# Designing a minibinder for ribosomal-protein-alanine N-acetyltransferase

The target is ribosomal-protein-alanine N-acetyltransferase from Legionellales.

Target sequence: MNHDIPIVIRPMQSRDVPVVTQIAKMVMPYSWSESIFQDCLQGDYQAWVMQQGSLDIANAVLGFIVSLVQVGEGQILKVAIRQRVQGQGYGRQLVEHALTKMQQDINRIFLEVRISNSQALAFYQSLGFKAVGQRRDYYRTDDGREDAVIMEKVIEHQTN

Starting binder sequence: MIEEILAWLEAQGLPSDSHLFRLFRRYQAEGSESMSDEDREHMHIAARNYQRAGGEVDEEFFR

All structures and binding changes here come from computational prediction, not measurement.

## Variant 1: asparagine in place of Ser18, tyrosine in place of Arg52

In the starting binder, our first reference, loop residue Ser18 grazes target Asp39. Arg52, on helix 3, forms a salt bridge with target Glu73 but lies near the target's like-charged Arg135. Does this variant weaken or strengthen the association?

Result: It is predicted to weaken it. Tyr52 rests against target Gln75, Phe110 and Ile150 and hydrogen-bonds to Glu112 and Arg135, while Asn18 finds no lasting partner. The binder shifts, losing contacts at target Ser35, Ile36 and Gln42. Together with the missing salt bridge, this may outweigh the gains. The reference stays.

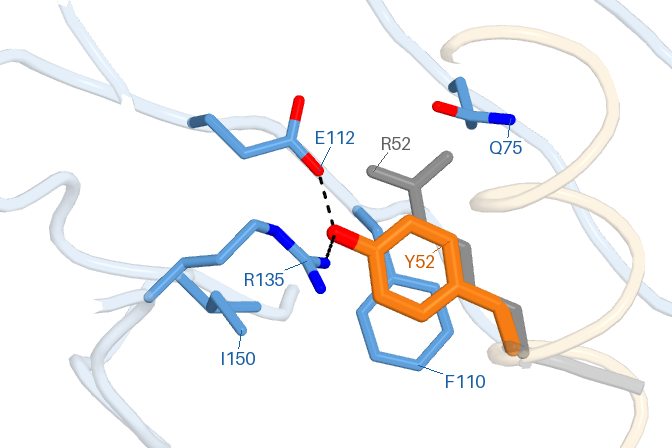
Tyrosine (orange) in place of Arg52 (gray), with target Gln75, Phe110, Glu112 and Arg135 (blue) and the old binder overlaid on the new pose. Throughout, dashed lines are the polar contacts of just the one model drawn; the text follows the consensus of the predictions, so the two can differ.

## Variant 2: leucine in place of Glu38, aspartate in place of Arg48

On helix 3, Glu38 lies against target Tyr30 and Trp32 and pairs with target Arg140. The binder's Arg48 sits near target Arg135. Do these substitutions weaken the interaction?

Result: Yes, the predicted interaction weakens sharply, and both are dropped. The binder cannot be placed reliably, so blaming the removal of Glu38's charge is only a guess.

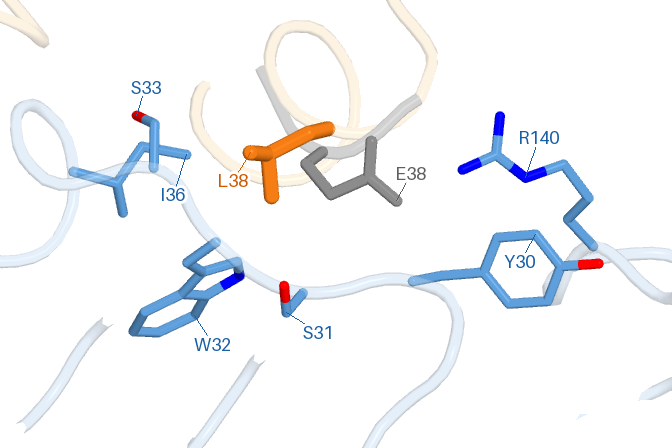
Leucine in place of Glu38, overlaid on the earlier pose beside target Tyr30, Trp32 and Arg140.

## Variant 3: asparagine in place of His19, histidine in place of Leu20

Both helix 2 residues hydrogen-bond through their backbones to target Asp39, and His19 also leans on target Ser35 and Ile36. Would you call this variant a stronger or weaker binder?

Result: Much weaker, by prediction, with no dependable bound arrangement. Changing these side chains may unsettle the backbone that holds target Asp39. Neither is kept.

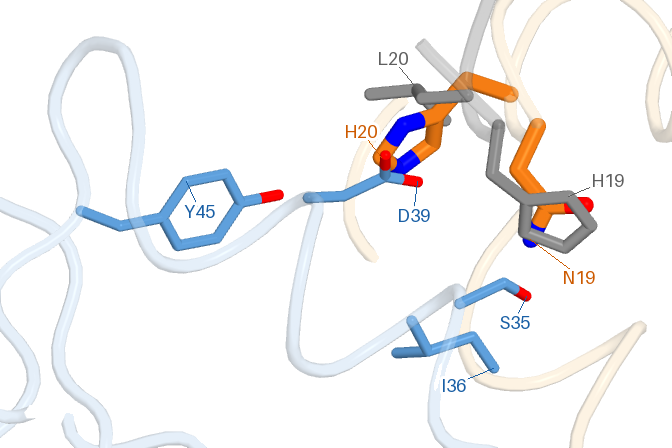
Asparagine in place of His19 and histidine in place of Leu20, near target Ser35, Ile36 and Asp39.

## Variant 4: aspartate in place of Glu41, glutamate in place of Arg52

Glu41, on helix 3, hydrogen-bonds to target Trp32 and pairs with target Lys78. Arg52 pairs with target Glu73. Does the binder bind better with these substitutions?

Result: No, computed binding is far worse and the placement uncertain. Aspartate may be too short to reach, and glutamate may repel target Glu73. The reference stands.

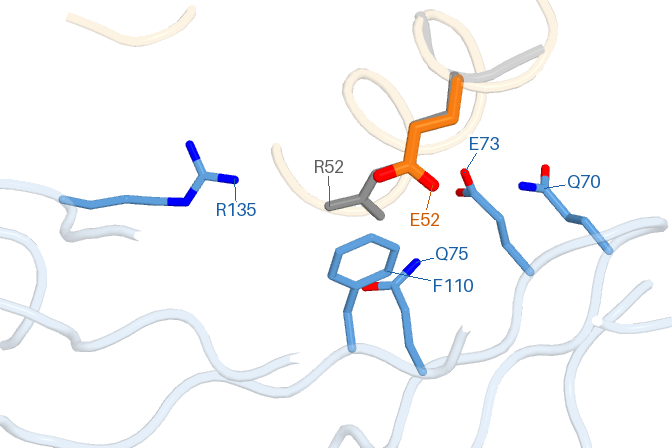
Glutamate in place of Arg52, overlaid on the earlier pose near target Glu73 and Arg135.

## Variant 5: serine in place of Leu14, methionine in place of Glu38

Loop residue Leu14 skims target Asp39, Gln42 and Gly43, while Glu38 meets target Tyr30, Trp32 and Arg140. Would you estimate that this pair improves, impairs or maintains binding?

Result: It is expected to impair binding severely and is discarded. No convincing complex emerges. Losing either leucine's support of the loop or glutamate's charge could be responsible.

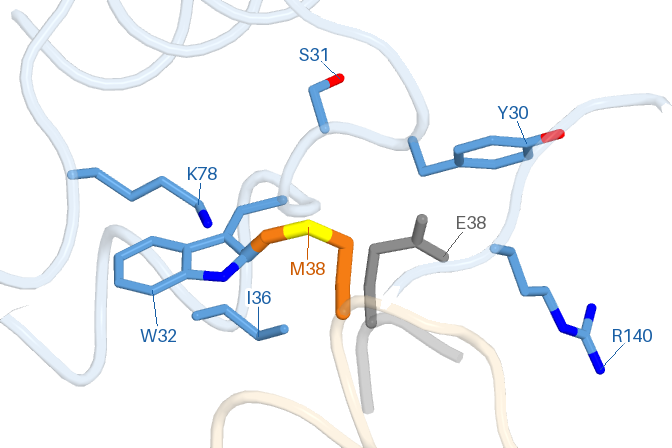
Methionine in place of Glu38, near target Tyr30, Trp32 and Arg140.

## Variant 6: tyrosine in place of His19, glutamate in place of Asp37

His19 touches target Ser35, Ile36 and Asp39. On helix 3, Asp37 forms salt bridges with target Arg140 and Arg145. Does this variant weaken or strengthen the association?

Result: It greatly strengthens the modelled association and becomes the reference. Tyr19 keeps histidine's contacts, and Glu37 still lies against target Arg140 but pairs only with Arg145. Helix 3 gains contacts with target Ser31, Gln70 and Val71. The larger ring or the longer acid may seat the binder better, but we cannot separate them.

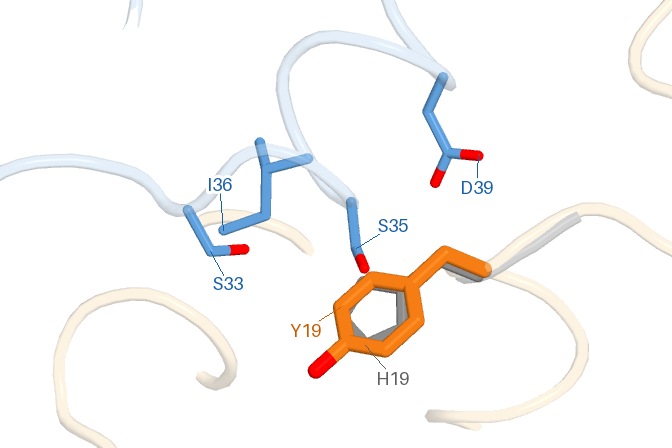
Tyrosine in place of His19, near target Ser35, Ile36 and Asp39.

## Variant 7: aspartate in place of Glu37, arginine in place of His42

Glu37 contacts target Arg140 and Arg145. His42, on helix 3, rests on target Ile36 and hydrogen-bonds to target Asp39. Do these substitutions weaken the interaction?

Result: Yes, the prediction is far weaker. Asp37 pairs with target Arg140, and Arg42 bonds with target Asp39 and Ser35. However, the binder moves, and its Pro15 and Tyr19 lose their packing. New salt bridges apparently cannot repay that loss. The reference stays.

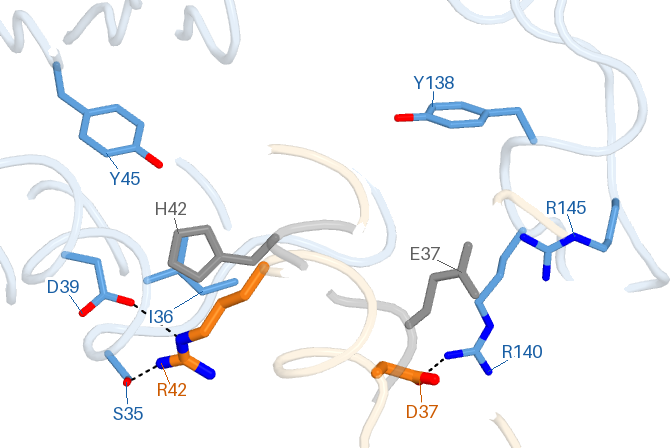
Arginine in place of His42 and aspartate in place of Glu37, near target Ser35, Asp39 and Arg140.

## Variant 8: tyrosine in place of Arg48, leucine in place of Arg52

Arg48 now lies against target Arg135 and hydrogen-bonds to target Tyr138. Arg52 touches target Val71 and pairs with Glu73. Would you expect a stronger or weaker binder?

Result: Weaker, as modelled, so neither is kept. Tyr48 and Leu52 still touch target Arg135 and Val71, respectively, but the hydrogen bond and salt bridge vanish. That probably costs more than relieving charge repulsion saves.

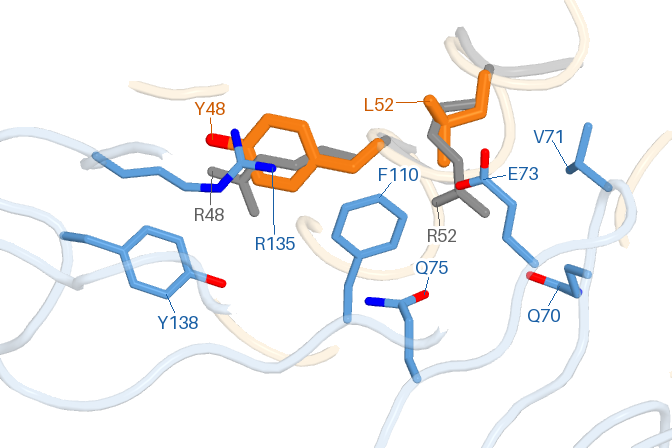
Tyrosine in place of Arg48 and leucine in place of Arg52, near target Val71, Glu73, Arg135 and Tyr138.

## Variant 9: serine in place of Gly13, isoleucine in place of Pro15

In the binder's first loop, Gly13 brushes target Gly43 and Pro15 rests on target Gln42. Does the binder bind better with this pair?

Result: No, predicted binding is far worse, with no trustworthy placement. Glycine permits unusual backbone angles and proline restricts motion, so the loop's shape may depend on them. Both original residues stay.

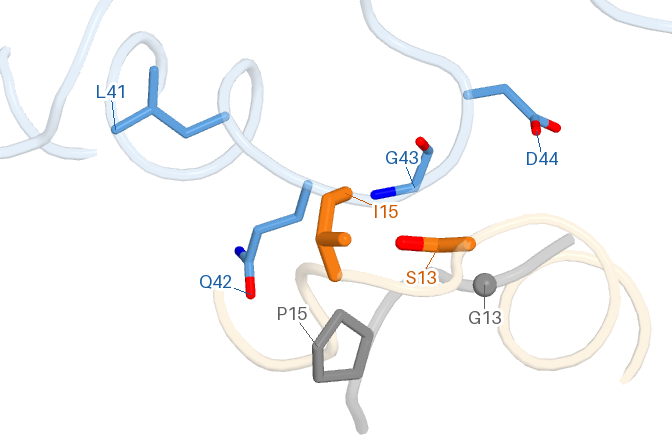
Serine in place of Gly13 and isoleucine in place of Pro15, overlaid on the earlier pose near target Gln42 and Gly43.

## Variant 10: histidine in place of Ser18, valine in place of Arg52

Ser18 lightly touches target Asp39 and Gln42, while Arg52 reaches target Val71 and Glu73. By your estimate, is binding improved, impaired or maintained?

Result: It is expected to be heavily impaired, and the pair is dropped. The binder's position is unresolved, though short, uncharged valine could not preserve the salt bridge to target Glu73.

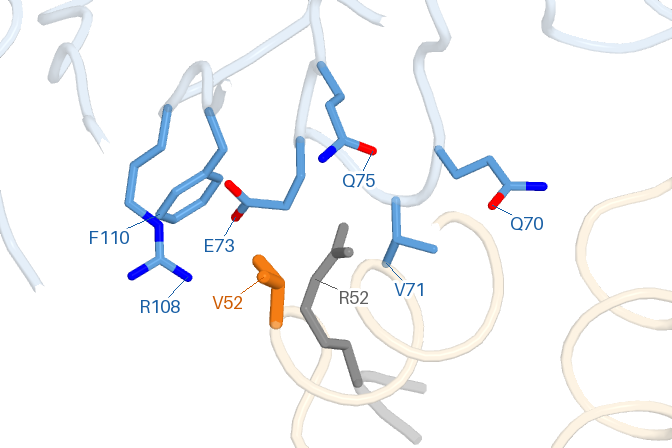
Valine in place of Arg52, near target Val71, Glu73 and Phe110.

## Variant 11: alanine in place of Leu14, glutamate in place of Arg52

Leu14 makes glancing contact with target Asp39, Gln42 and Gly43, and Arg52 pairs with target Glu73. Does this variant weaken or strengthen the association?

Result: It greatly weakens the computed association and is set aside. There are no reliable contacts to inspect, but repulsion from target Glu73 would fit both this variant and variant 4.

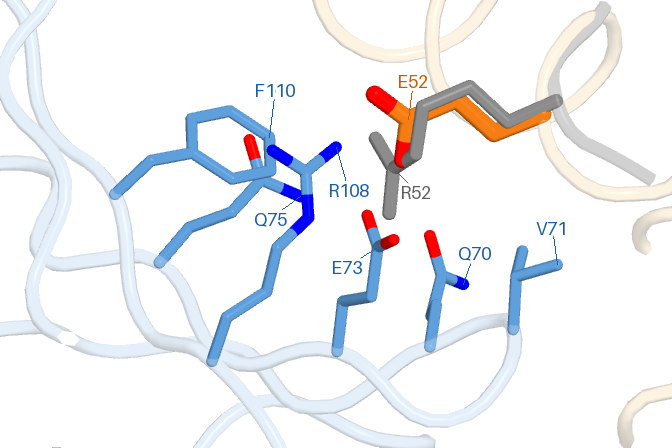
Glutamate in place of Arg52, overlaid on the earlier pose near target Val71 and Glu73.

## Variant 12: isoleucine in place of Asp39, phenylalanine in place of His42

The binder's own Asp39, on helix 3, only grazes target Ile36. His42 touches target Ile36 and hydrogen-bonds to the target's Asp39. Does this pair weaken the interaction?

Result: No, the predicted interaction is essentially unaffected, and the reference stays. Ile39 remains peripheral, while Phe42 extends its packing to target Trp32, Cys40 and Tyr45. Broader nonpolar contact may be offset by the lost hydrogen bond or by the isoleucine.

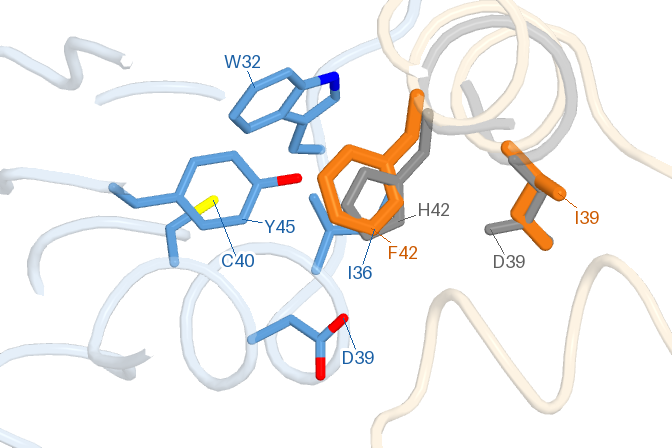
Isoleucine in place of Asp39 and phenylalanine in place of His42, near target Trp32, Ile36 and Tyr45.

## Variant 13: proline in place of Glu38, phenylalanine in place of His42

Glu38 now lies along target Tyr30, Ser31 and Trp32, without its original salt bridge. His42 meets target Ile36 and Asp39. Would you call this variant a stronger or weaker binder?

Result: Stronger, by prediction, and it becomes the reference. Pro38 keeps glutamate's packing partners, Phe42 contacts target Ile36, Asp39, Cys40 and Tyr45, and binder Glu37 reaches target Tyr30. Proline may steady the start of helix 3 while suiting the aromatic surface. Variant 12 hints that proline contributes, but its isoleucine clouds the comparison.

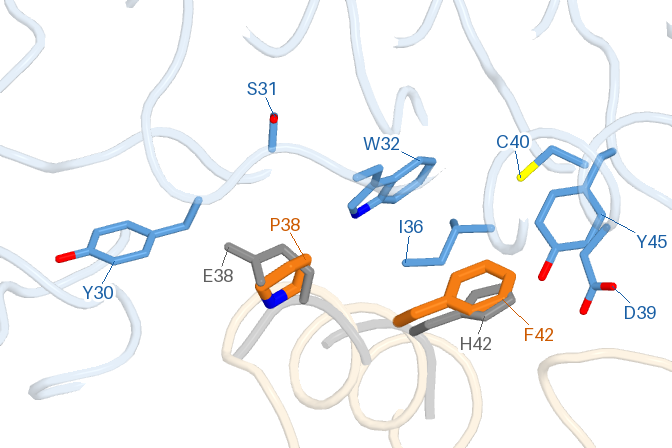
Proline in place of Glu38 and phenylalanine in place of His42, near target Tyr30, Trp32, Cys40 and Tyr45.

## Variant 14: phenylalanine in place of Tyr19, histidine in place of Pro38

Tyr19 contacts target Ser35, Ile36 and Asp39, and Pro38 covers target Tyr30, Ser31 and Trp32. Does the binder bind better with these rings?

Result: No, modelled binding is far worse, and neither is kept. Phe19 retains tyrosine's contacts, whereas His38 touches target Trp32 and Ile36 and leaves Tyr30 and Ser31. That suggests a poorer fit at position 38, although the missing hydroxyl could also matter.

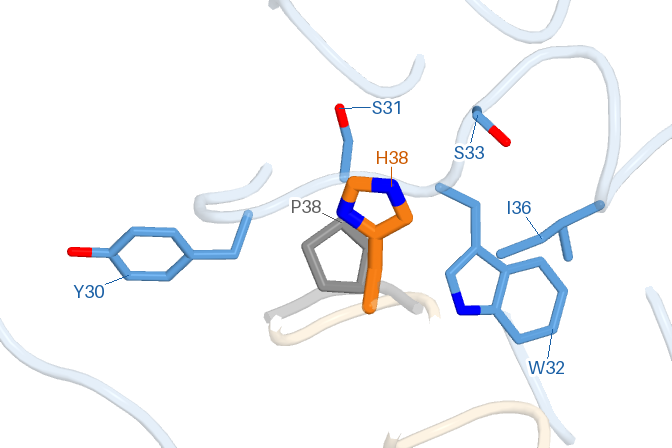
Histidine in place of Pro38, near target Tyr30, Ser31, Trp32 and Ile36.

## Variant 15: arginine in place of Gln12, alanine in place of Asn49

Gln12, on helix 1, just reaches target Asp44 and Gln70. Asn49, on helix 3, hydrogen-bonds to target Gln70 and Gln75. Would you estimate that this pair improves, impairs or maintains binding?

Result: It is expected to improve binding, and both substitutions enter the reference. Arg12 forms a salt bridge with target Asp44, and Ala49 holds target Gln70 through its backbone. Binder Glu37 trades its bridge to target Arg145 for a hydrogen bond to the backbone of target Arg140. The new charge pair plausibly helps, though neither substitution is tested alone.

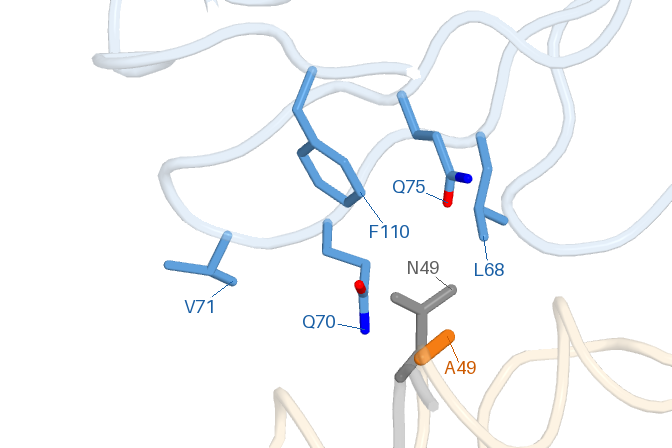
Alanine in place of Asn49, near target Leu68, Gln70 and Gln75.

## Variant 16: tyrosine in place of Ser18, asparagine in place of Phe42

Ser18 skims target Asp39, while Phe42 nestles among target Trp32, Ile36, Asp39, Cys40 and Tyr45. Does this variant weaken or strengthen the association?

Result: It sharply weakens the predicted association, leaving no credible placement. Small, polar asparagine probably cannot fill this largely hydrophobic patch, and tyrosine may crowd the loop. The reference stands.

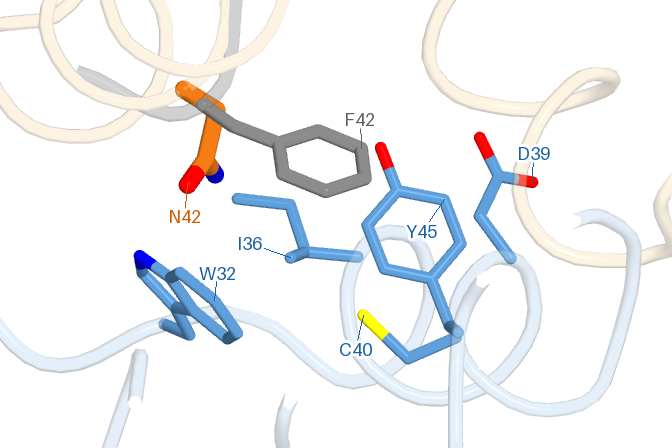
Asparagine in place of Phe42, overlaid on the earlier pose near target Trp32, Ile36 and Tyr45.

## Variant 17: tryptophan in place of Ser32, glutamine in place of Ala53

Loop residue Ser32 hydrogen-bonds to target Arg140 through both backbone and side chain. Ala53, on helix 3, brushes target Gln70. Do these substitutions weaken the interaction?

Result: No, the computed interaction is about the same, so the reference stays. The binder's Trp32 finds no stable contact, while Gln53 rests on target Gln70 and hydrogen-bonds to the backbone of target Val71. Gain and loss may cancel.

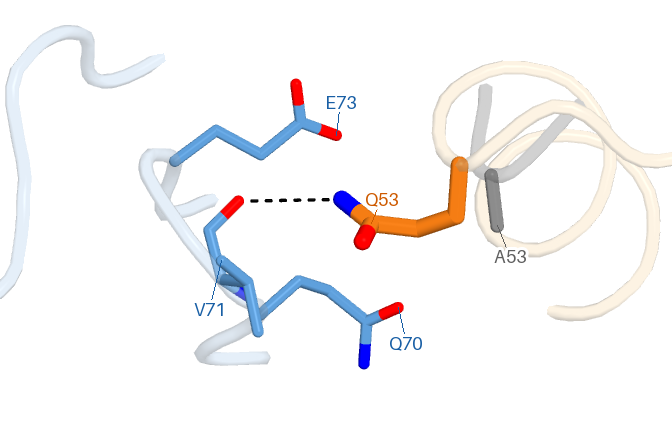
Glutamine in place of Ala53, near target Gln70, Val71 and Glu73.

## Variant 18: glutamine in place of Arg12, aspartate in place of Pro38

Arg12 pairs with target Asp44, and Pro38 sits against target Tyr30, Ser31 and Trp32. Would these substitutions give a stronger or weaker binder?

Result: Much weaker in the prediction, and both are dropped. Gln12 scarcely reaches target Asp44, and Asp38 loses target Tyr30. The broken salt bridge and a charge beside an aromatic surface may both contribute.

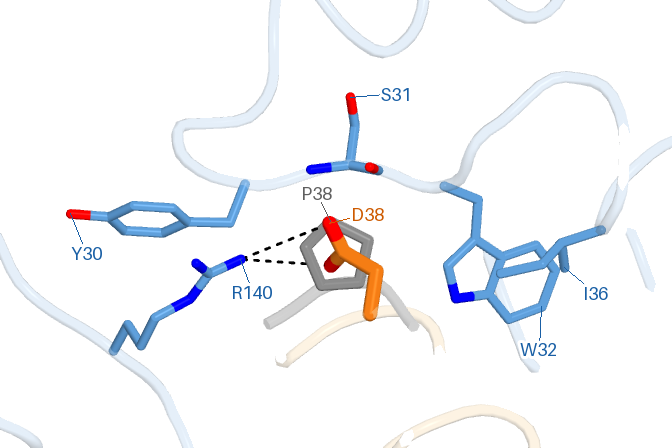
Aspartate in place of Pro38, near target Tyr30, Ser31 and Trp32.

## Variant 19: tyrosine in place of Ala46, tyrosine in place of Ala49

On helix 3, Ala46 grazes target Tyr45, and the backbone of Ala49 hydrogen-bonds to target Gln70. Does the binder bind better with these tyrosines?

Result: No, predicted binding is far worse, and neither is kept. Tyr46 lies against and hydrogen-bonds to target Tyr45, and Tyr49 touches target Gln70. Yet binder Arg12 and Pro15 lose their packing on target Asp44 and Gln42, suggesting that the added bulk pries that edge away.

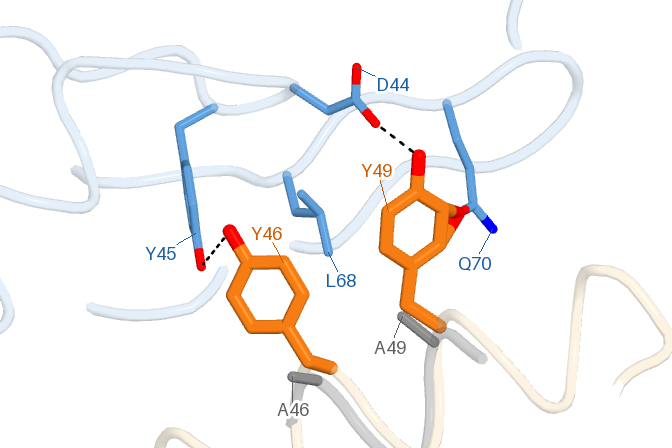
Tyrosines in place of Ala46 and Ala49, near target Asp44, Tyr45 and Gln70.

## The final design

The best design is variant 15, predicted to bind far better than the start. It carries Arg12, Tyr19, Glu37, Pro38, Phe42 and Ala49.

Final binder sequence: MIEEILAWLEARGLPSDSYLFRLFRRYQAEGSESMSEPDREFMHIAARAYQRAGGEVDEEFFR

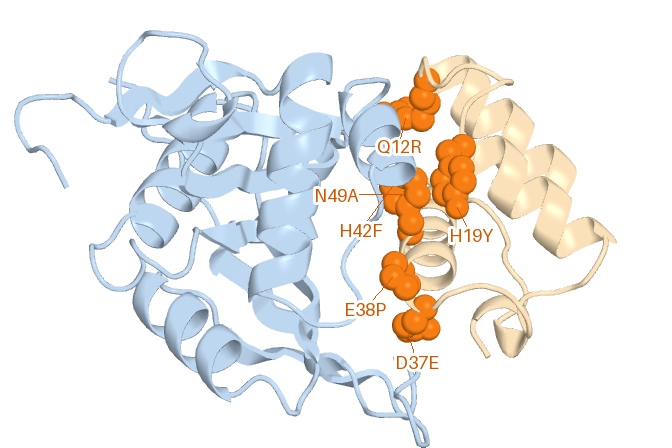
The final complex, with the target pale blue, the binder pale orange and the substituted side chains as orange spheres.

## What does this target want from a binder?

Because substitutions come in pairs, preferences at single positions are inferences. Along helix 3, the predictions favor a nonpolar center: Pro38 against target Tyr30, Ser31 and Trp32, and an aromatic ring at 42 between target Ile36 and Tyr45. Binder Ile45, never varied, rests on target Leu77. On helix 2, they favor tyrosine at 19, with the backbone of positions 19 and 20 holding target Asp39.

Around this center, they favor long, complementary charged side chains: Arg12 for target Asp44, Glu37 for target Arg114 and Arg140, Glu41 for target Lys78, and Arg52 for target Glu73. Every variant that replaces Arg52 has weaker predicted binding.

The predictions disfavor altering the binder's first loop, putting histidine or aspartate at 38 or arginine or asparagine at 42, and adding bulk at 46 and 49 together. New contacts appear to be worth little when making them displaces the rest of the interface.